The surface our binder covers on Fc receptor-like protein 5, from Percomorphaceae, is a patchwork of loops, strands and short helices, where exposed aromatic and aliphatic side chains lie among charged ones.

Here is the target, possibly one domain of the protein: MDQTSLLWLFVSSLLFCTTNQASLTVSPSRSQMFKGEFVSLSCEEDDSSAGWKLRRNTTRDTRKECEDGWGIPAGSSCNISYMLPWDSGVYWCESREGATSNRINITVTGKIRLWS

And here is our starting design, a helical minibinder of 93 residues: NKKEKEEKEEEQFEKFLEKIEKDFEDLLKKAKEGKISKEELLDKYDKLEEKFVINHRKFLKKSKLSSEEKLKITHESIRKLIKFEQEVLEFLQ

Predicted starting complex, target first:
Amino acid sequence: MDQTSLLWLFVSSLLFCTTNQASLTVSPSRSQMFKGEFVSLSCEEDDSSAGWKLRRNTTRDTRKECEDGWGIPAGSSCNISYMLPWDSGVYWCESREGATSNRINITVTGKIRLWS
Amino acid sequence: NKKEKEEKEEEQFEKFLEKIEKDFEDLLKKAKEGKISKEELLDKYDKLEEKFVINHRKFLKKSKLSSEEKLKITHESIRKLIKFEQEVLEFLQ
């Protein structure tokens, strides 16, 4: 193993040597959605025992979990099968002890009106 | 008891779906007859769409179905909603 490979192993270890971390991803990978779209949000976590939950704030919801009815849980993902403007808001993962992931601000527009 | 309550909630939700499907049909009929404007059609369509989705989510939250079964029911319901959307778009073009 040469010095370059050792450096990459060391840098990689530093980048992934964290615990109690999560990353929120959204599919499709953008923050602007149209009404009616299927959107999947996934909480990718380094420690499944930390109790990570997908949460959101909208005009109508405060810190609501997927299981509170805004989406359908599927493994590590929460699926919103039909986006509404009411789903616009801030989404994140939160651990039992209060650690948070990156936040994604999703905006939902009713583009169907623009097509008439 | 729980079993009776679940059957009653399913029956109520099925009646809601039948009613809201009729409301969509009546709305489009009024628009085709010229009784409401295209703007009124879109406003009222948006409200019916919202009502459909929100009540569907409320039903699924209360349901003891598995996540897989919830997704299947949701896909079936959304196909109906997409059909109405297509009919509205076809009328407007």
């Amino acid at each position: 193993m040469d010095q370059t490979s050792l450096l990459w192993l060391f840098v990689s270890s530093l980048l992934f040597c964290t615990t109690n971390q999560a990353s929120l991803t959204v599919s499709p990978s953008r923050s602007q959605m149209f009404k009616g779209e299927f959107v999947s949000l996934s909480c990718e976590e380094d420690d499944s025992s930390a109790g990570w939950k997908l949460r959101r704030n909208t005009t109508r919801d405060t810190r609501k979990e997927c299981e509170d009815g805004w989406g359908i849980p599927a493994g590590s993902s929460c699926n919103i099968s039909y986006m509404l403007p009411w789903d616009s808001g801030v989404y994140w993962c939160e651990s039992r002890e209060g650690a948070t992931s990156n936040r994604i601000n999703i905006t939902v527009t009713g583009k169907i009106r623009l097509w008439s | 008891n729980k079993k009776e309550k679940e059957e009653k909630e399913e029956e109520q939700f099925e009646k809601f779906l039948e009613k809201i499907e009729k409301d969509f049909e009546d709305l489009l009929k009024k628009a085709k007859e010229g009784k409401i404007s295209k703007e009124e059609l879109l406003d009222k369509y948006d409200k019916l769409e919202e009502k459909f989705v929100i009540n569907h989510r409320k039903f699924l939250k209360k349901s003891k179905l598995s996540s897989e079964e919830k997704l299947k029911i949701t896909h079936e319901s959304i196909r109906k909603l997409i059909k109405f959307e297509q009919e509205v778009l076809e009328f407007l073009q």

Every structure and outcome here is a computer prediction of binding, with nothing measured. Mutations are always in the binder, and each variant is made from, and compared with, the best design so far.

We begin with I54V, R57W and T74N, computed to be strongly unfavorable. In the starting design, I54 rests on target L84 and W86, while R57 forms a salt bridge with target D87 and a hydrogen bond to the backbone of target Y82. Tryptophan cannot supply that charge, a plausible cost, though the variant has no reliable pose to inspect.

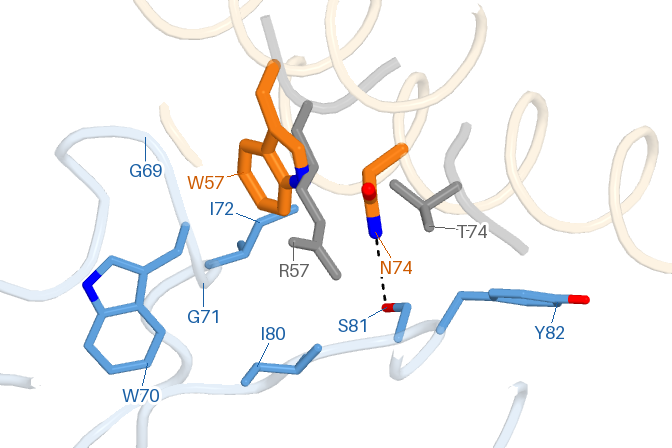
R57W and T74N near target I72, S81 and Y82, with old side chains gray, new ones orange and target residues blue. These views use one predicted model apiece and draw its polar contacts as dashes; the text goes by what most predictions agree on, which may be fewer bonds.

For E49V, K61Y and K70F, the computed effect is also very unfavorable, leaving the placement uncertain. E49 normally pairs with target K35 and hydrogen-bonds to target Y82, and valine can do neither. The lysines, which lie against target D68, G69 and I72, change too, so the blame cannot be assigned.

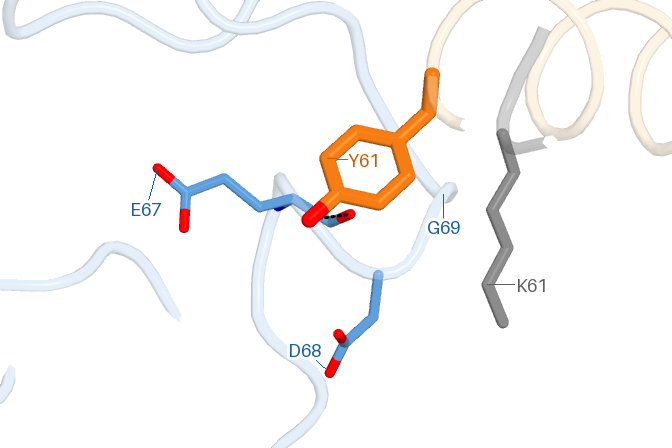
K61Y beside target E67, D68 and G69.

L42G with S67N is computed to be favorable. On helix 3, N67 trades serine's hydrogen bond to the backbone of target P73 for packing against target I72 and P73. Position 42, on helix 2, only grazes the target before and after. The extra packing may help, and we carry both mutations forward.

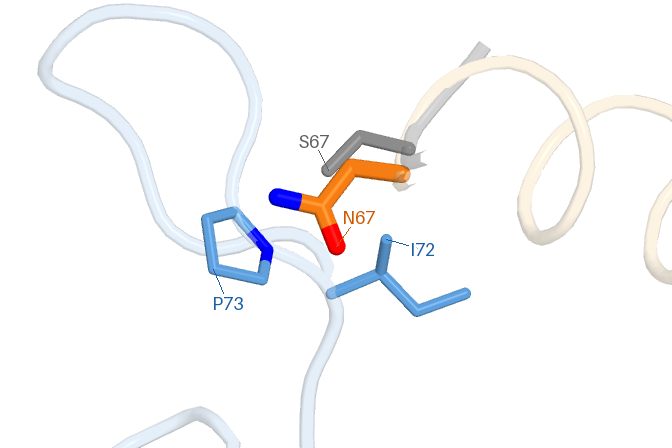
S67N with target I72 and P73.

Next come D46Y, F52T and I54R, computed to be highly unfavorable. Tyrosine at 46 still touches target K35 but loses the salt bridges to it and to target R113. Arginine at 54 gives up target L84 and brings its positive charge near target R60. Both suggest a poorer electrostatic match. Position 52 has no lasting target contact either way.

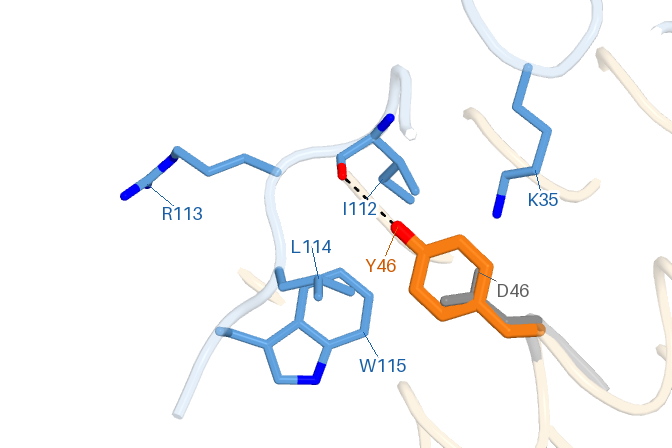
D46Y with target K35, R113 and W115.

Reversing two charges, with E49K and K70D, is computed to be unfavorable by a wide margin. K49 keeps only its packing on target Y82, and D70 lets go of target I72. The binder shifts, with E50 leaving target W86 to pair with target K35 in place of D46 and E49.

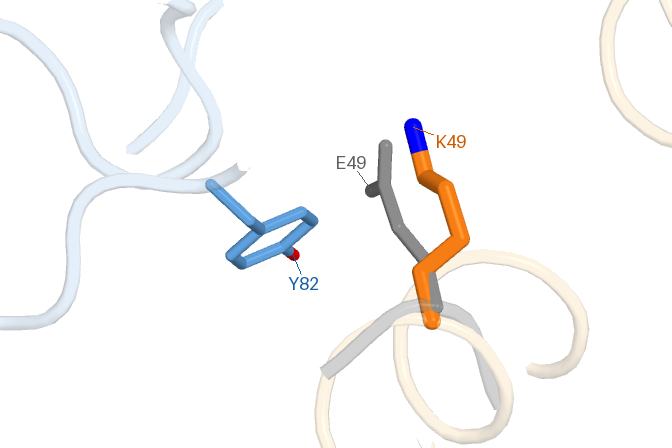
E49K and target Y82, with the old binder laid onto the new pose.

V53A and R57K look conservative, yet they are computed to be very unfavorable, with no dependable pose. Alanine would cover less of target Y82 and L84 than valine does. Lysine keeps the charge, but may not reach both of arginine's partners at once.

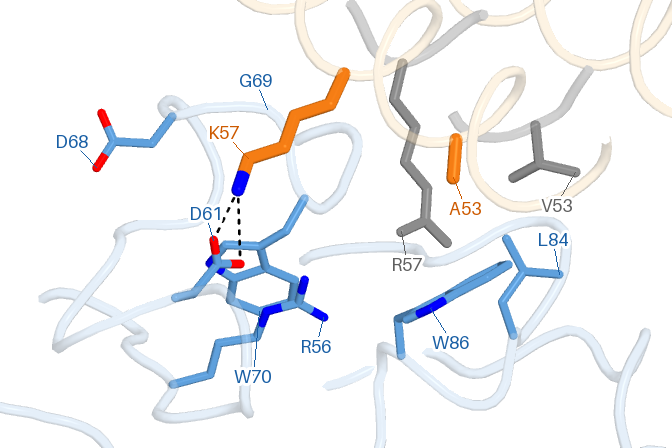
R57K and V53A near target R56, W70, L84 and W86.

With D46N, R57G and L89I, the computed outcome is again strongly unfavorable. The binder cannot be placed reliably, but we know that the first two mutations remove charges that paired with target K35, R113 and D87. Glycine may also weaken helix 2. L89 had been resting on target W115.

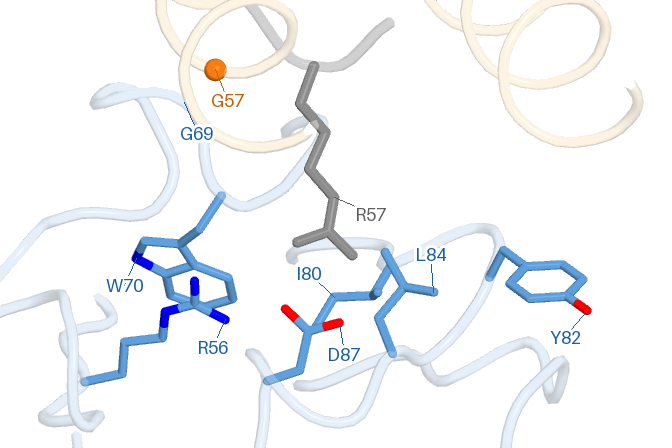
R57G near target R56, Y82 and D87.

The combination R57M, L60Y and L89T is computed to be heavily unfavorable, and its pose is unresolved. Methionine is long like arginine, but offers target D87 no countercharge. The leucines that met target I72 and W115 are replaced as well.

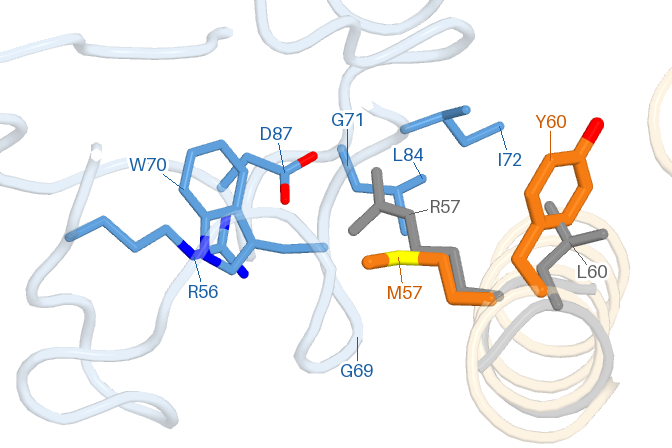
R57M and L60Y, laid onto the earlier pose, near target I72, L84 and D87.

Now take E39L, H75S and L89W, which are computed to be roughly neutral. Tryptophan at 89 lies against target W115 just as leucine did, and neither 39 nor 75 makes a lasting contact. This edge seems to accept extra bulk without rewarding it, so the best design so far stays.

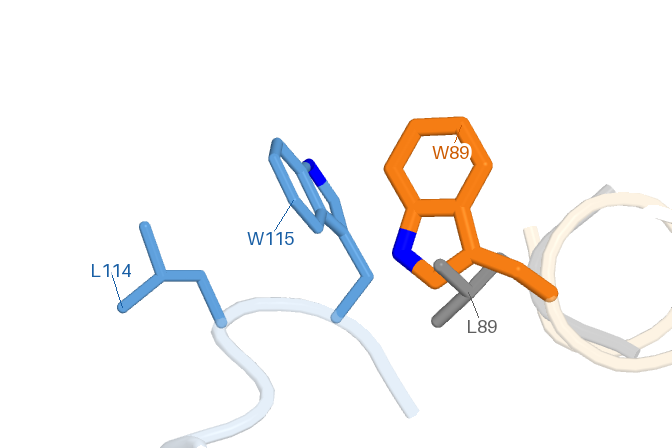
L89W with target L114 and W115.

D43Y, E49D and E50W together are computed to be sharply unfavorable, and no clear pose emerges. Aspartate keeps the charge at 49 but may be too short to serve both target K35 and Y82. The E50 carboxylate, which hydrogen-bonded to target W86, also disappears. D43 had no stable partner on the target.

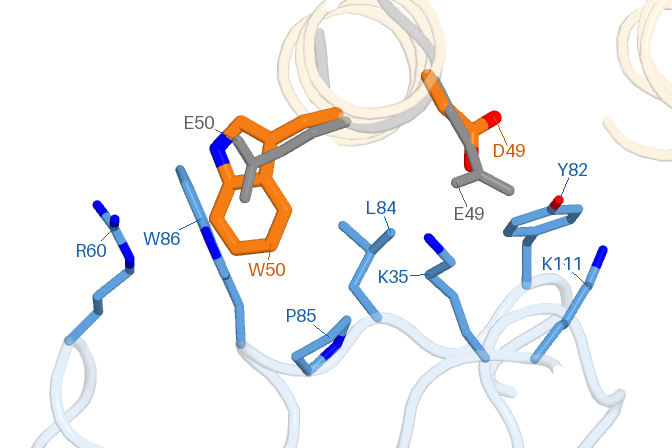
E49D and E50W, laid onto the earlier pose, near target K35, Y82 and W86.

When we make D46S, E49G and L92I, the computed result is very unfavorable. Both acids that paired with target K35 are gone, which probably matters more than reshaping L92 beside target W115. Without a trustworthy pose, that remains an inference.

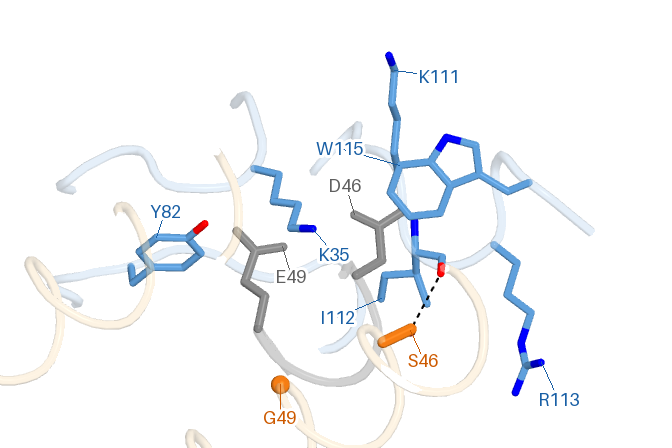
E49G and D46S near target K35, Y82 and R113.

E39M plus K70D is computed to be strongly unfavorable and leaves the pose in doubt. E39 only brushed target W115, and a variant with leucine there was tolerated. Suspicion therefore falls on K70D, since a short acid is a poor substitute for the lysine carbon chain lying along target I72.

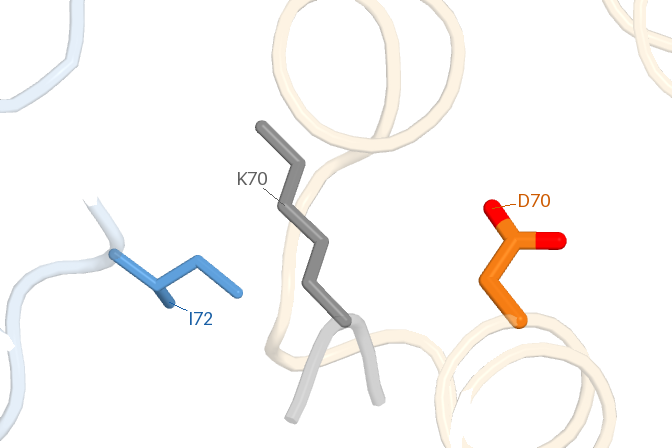
K70D, laid onto the earlier pose, beside target I72.

Turning to L71Q, H75D and I82H, we get a change computed to be favorable. Where L71 leaned on target I72, glutamine hydrogen-bonds to target N79 and S81. H82 makes a new contact with target Y82, while D75 just skims target S81. Polar partners seem to suit this stretch, although no single mutation can take the credit. All three join the best design so far.

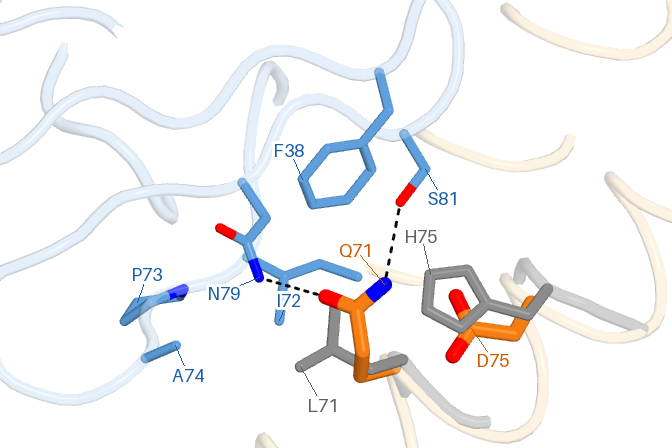
L71Q and H75D near target I72, N79 and S81.

E49R, V53R and R57N are computed to be deeply unfavorable. The binder adopts a different pose, in which R49 pairs with target D87, R53 lies on target G69 and W70, and N57 hydrogen-bonds to the backbone of target G71. These new contacts apparently cannot replace the original grip around target Y82.

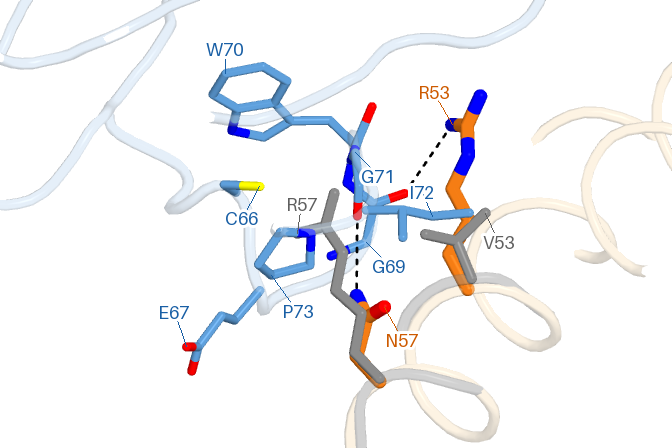
R57N and V53R near target G69, W70 and G71, with the old binder laid onto the new pose.

Three alanines, E7A, T74A and I78A, are computed to be favorable. A74 loosens its contact with target I72, and A78 touches target S81 as well as Y82. Nearby, D75 gains a hydrogen bond to target S81, and H82 gains one to the backbone of target G36, though L60 loses target I72. Smaller side chains may let helix 3 settle closer. Position 7, on helix 1, stays clear of the target, and we keep all three.

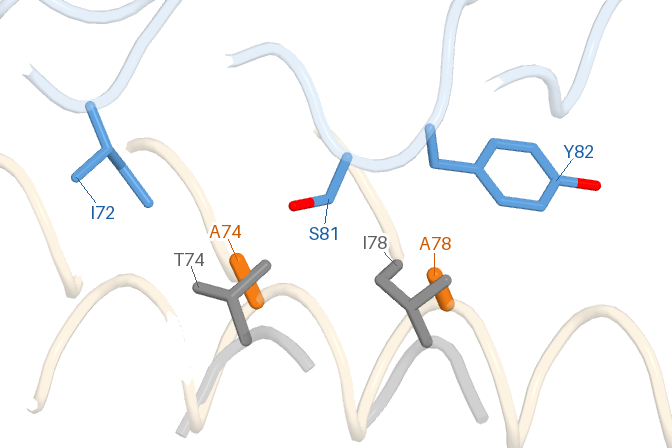
I78A and T74A with target I72, S81 and Y82.

For Y45F, E49Y and L89F, the computed change is strongly unfavorable. F45 now packs against target I112 and W115, and F89 retains leucine's contact with target L114. But Y49 moves to target G36 and I112, abandoning target K35 and Y82, and E50 loses its packing on target W86. Added aromatic contact seems a poor trade for glutamate's polar bonds.

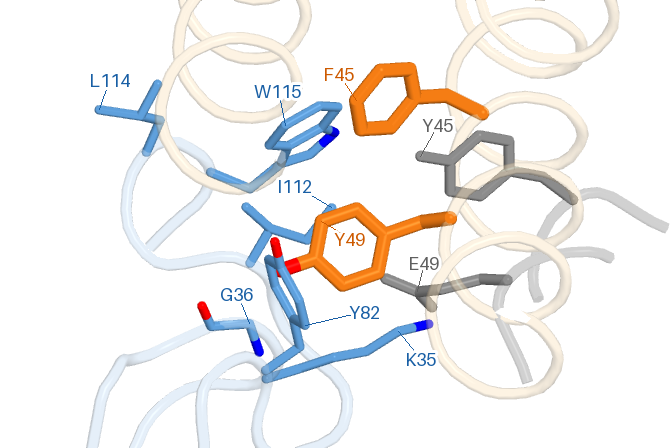
E49Y and Y45F near target K35, Y82, I112 and W115.

V53I, I54V and Q86R are computed to make little difference. I53 covers target Y82 and L84 as valine did, V54 keeps target W86 but loses target L84, and R86 finds no lasting partner. This suggests that I54V was not the main problem in our first variant. We do not adopt these mutations.

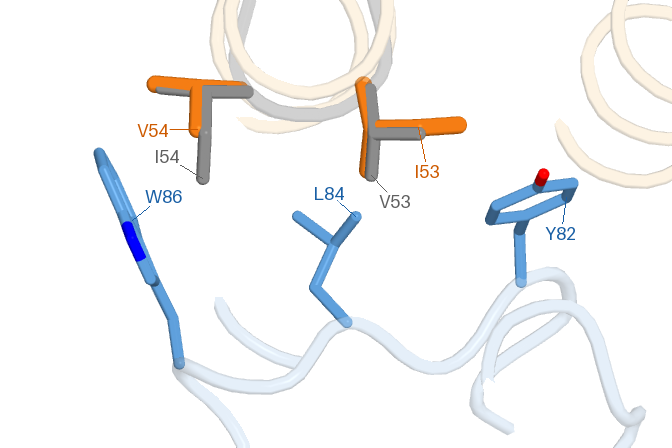
V53I and I54V with target Y82, L84 and W86.

The best design overall therefore carries E7A, L42G, S67N, L71Q, T74A, H75D, I78A and I82H. It is predicted to bind far better than the start, with a confidently modelled interface.

Its sequence is: NKKEKEAKEEEQFEKFLEKIEKDFEDLLKKAKEGKISKEELGDKYDKLEEKFVINHRKFLKKSKLSNEEKQKIADESARKLHKFEQEVLEFLQ

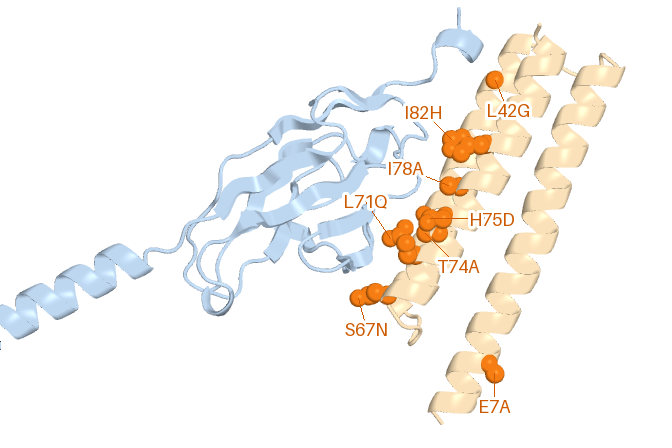
The whole final complex, with the target pale blue, the binder pale orange and side chains that differ from the start as orange spheres.

So what does this target want? On helix 2, the predictions favor acids at binder positions 46 and 49 facing target K35, with E49 also bonding to target Y82, and glutamate at 50 for target W86. They favor branched hydrophobic side chains at 53 and 54 over target Y82, L84 and W86, and arginine at 57 for target D87 and the Y82 backbone.

On helix 3, they favor N67 against target P73, K70 along target I72, and polar Q71 and D75 for target N79 and S81. Small residues at 74 and 78 accompany L81 and H82 around target Y82, while E85 pairs with target R113 and a hydrophobic residue at 89 meets target L114.

The predictions argue against replacing D46, E49, R57 or K70, since every variant that did so fared much worse, even with the charge preserved at 49 or 57. Because mutations always came in groups, treat these as recurring patterns, with each residue's own contribution still to be isolated.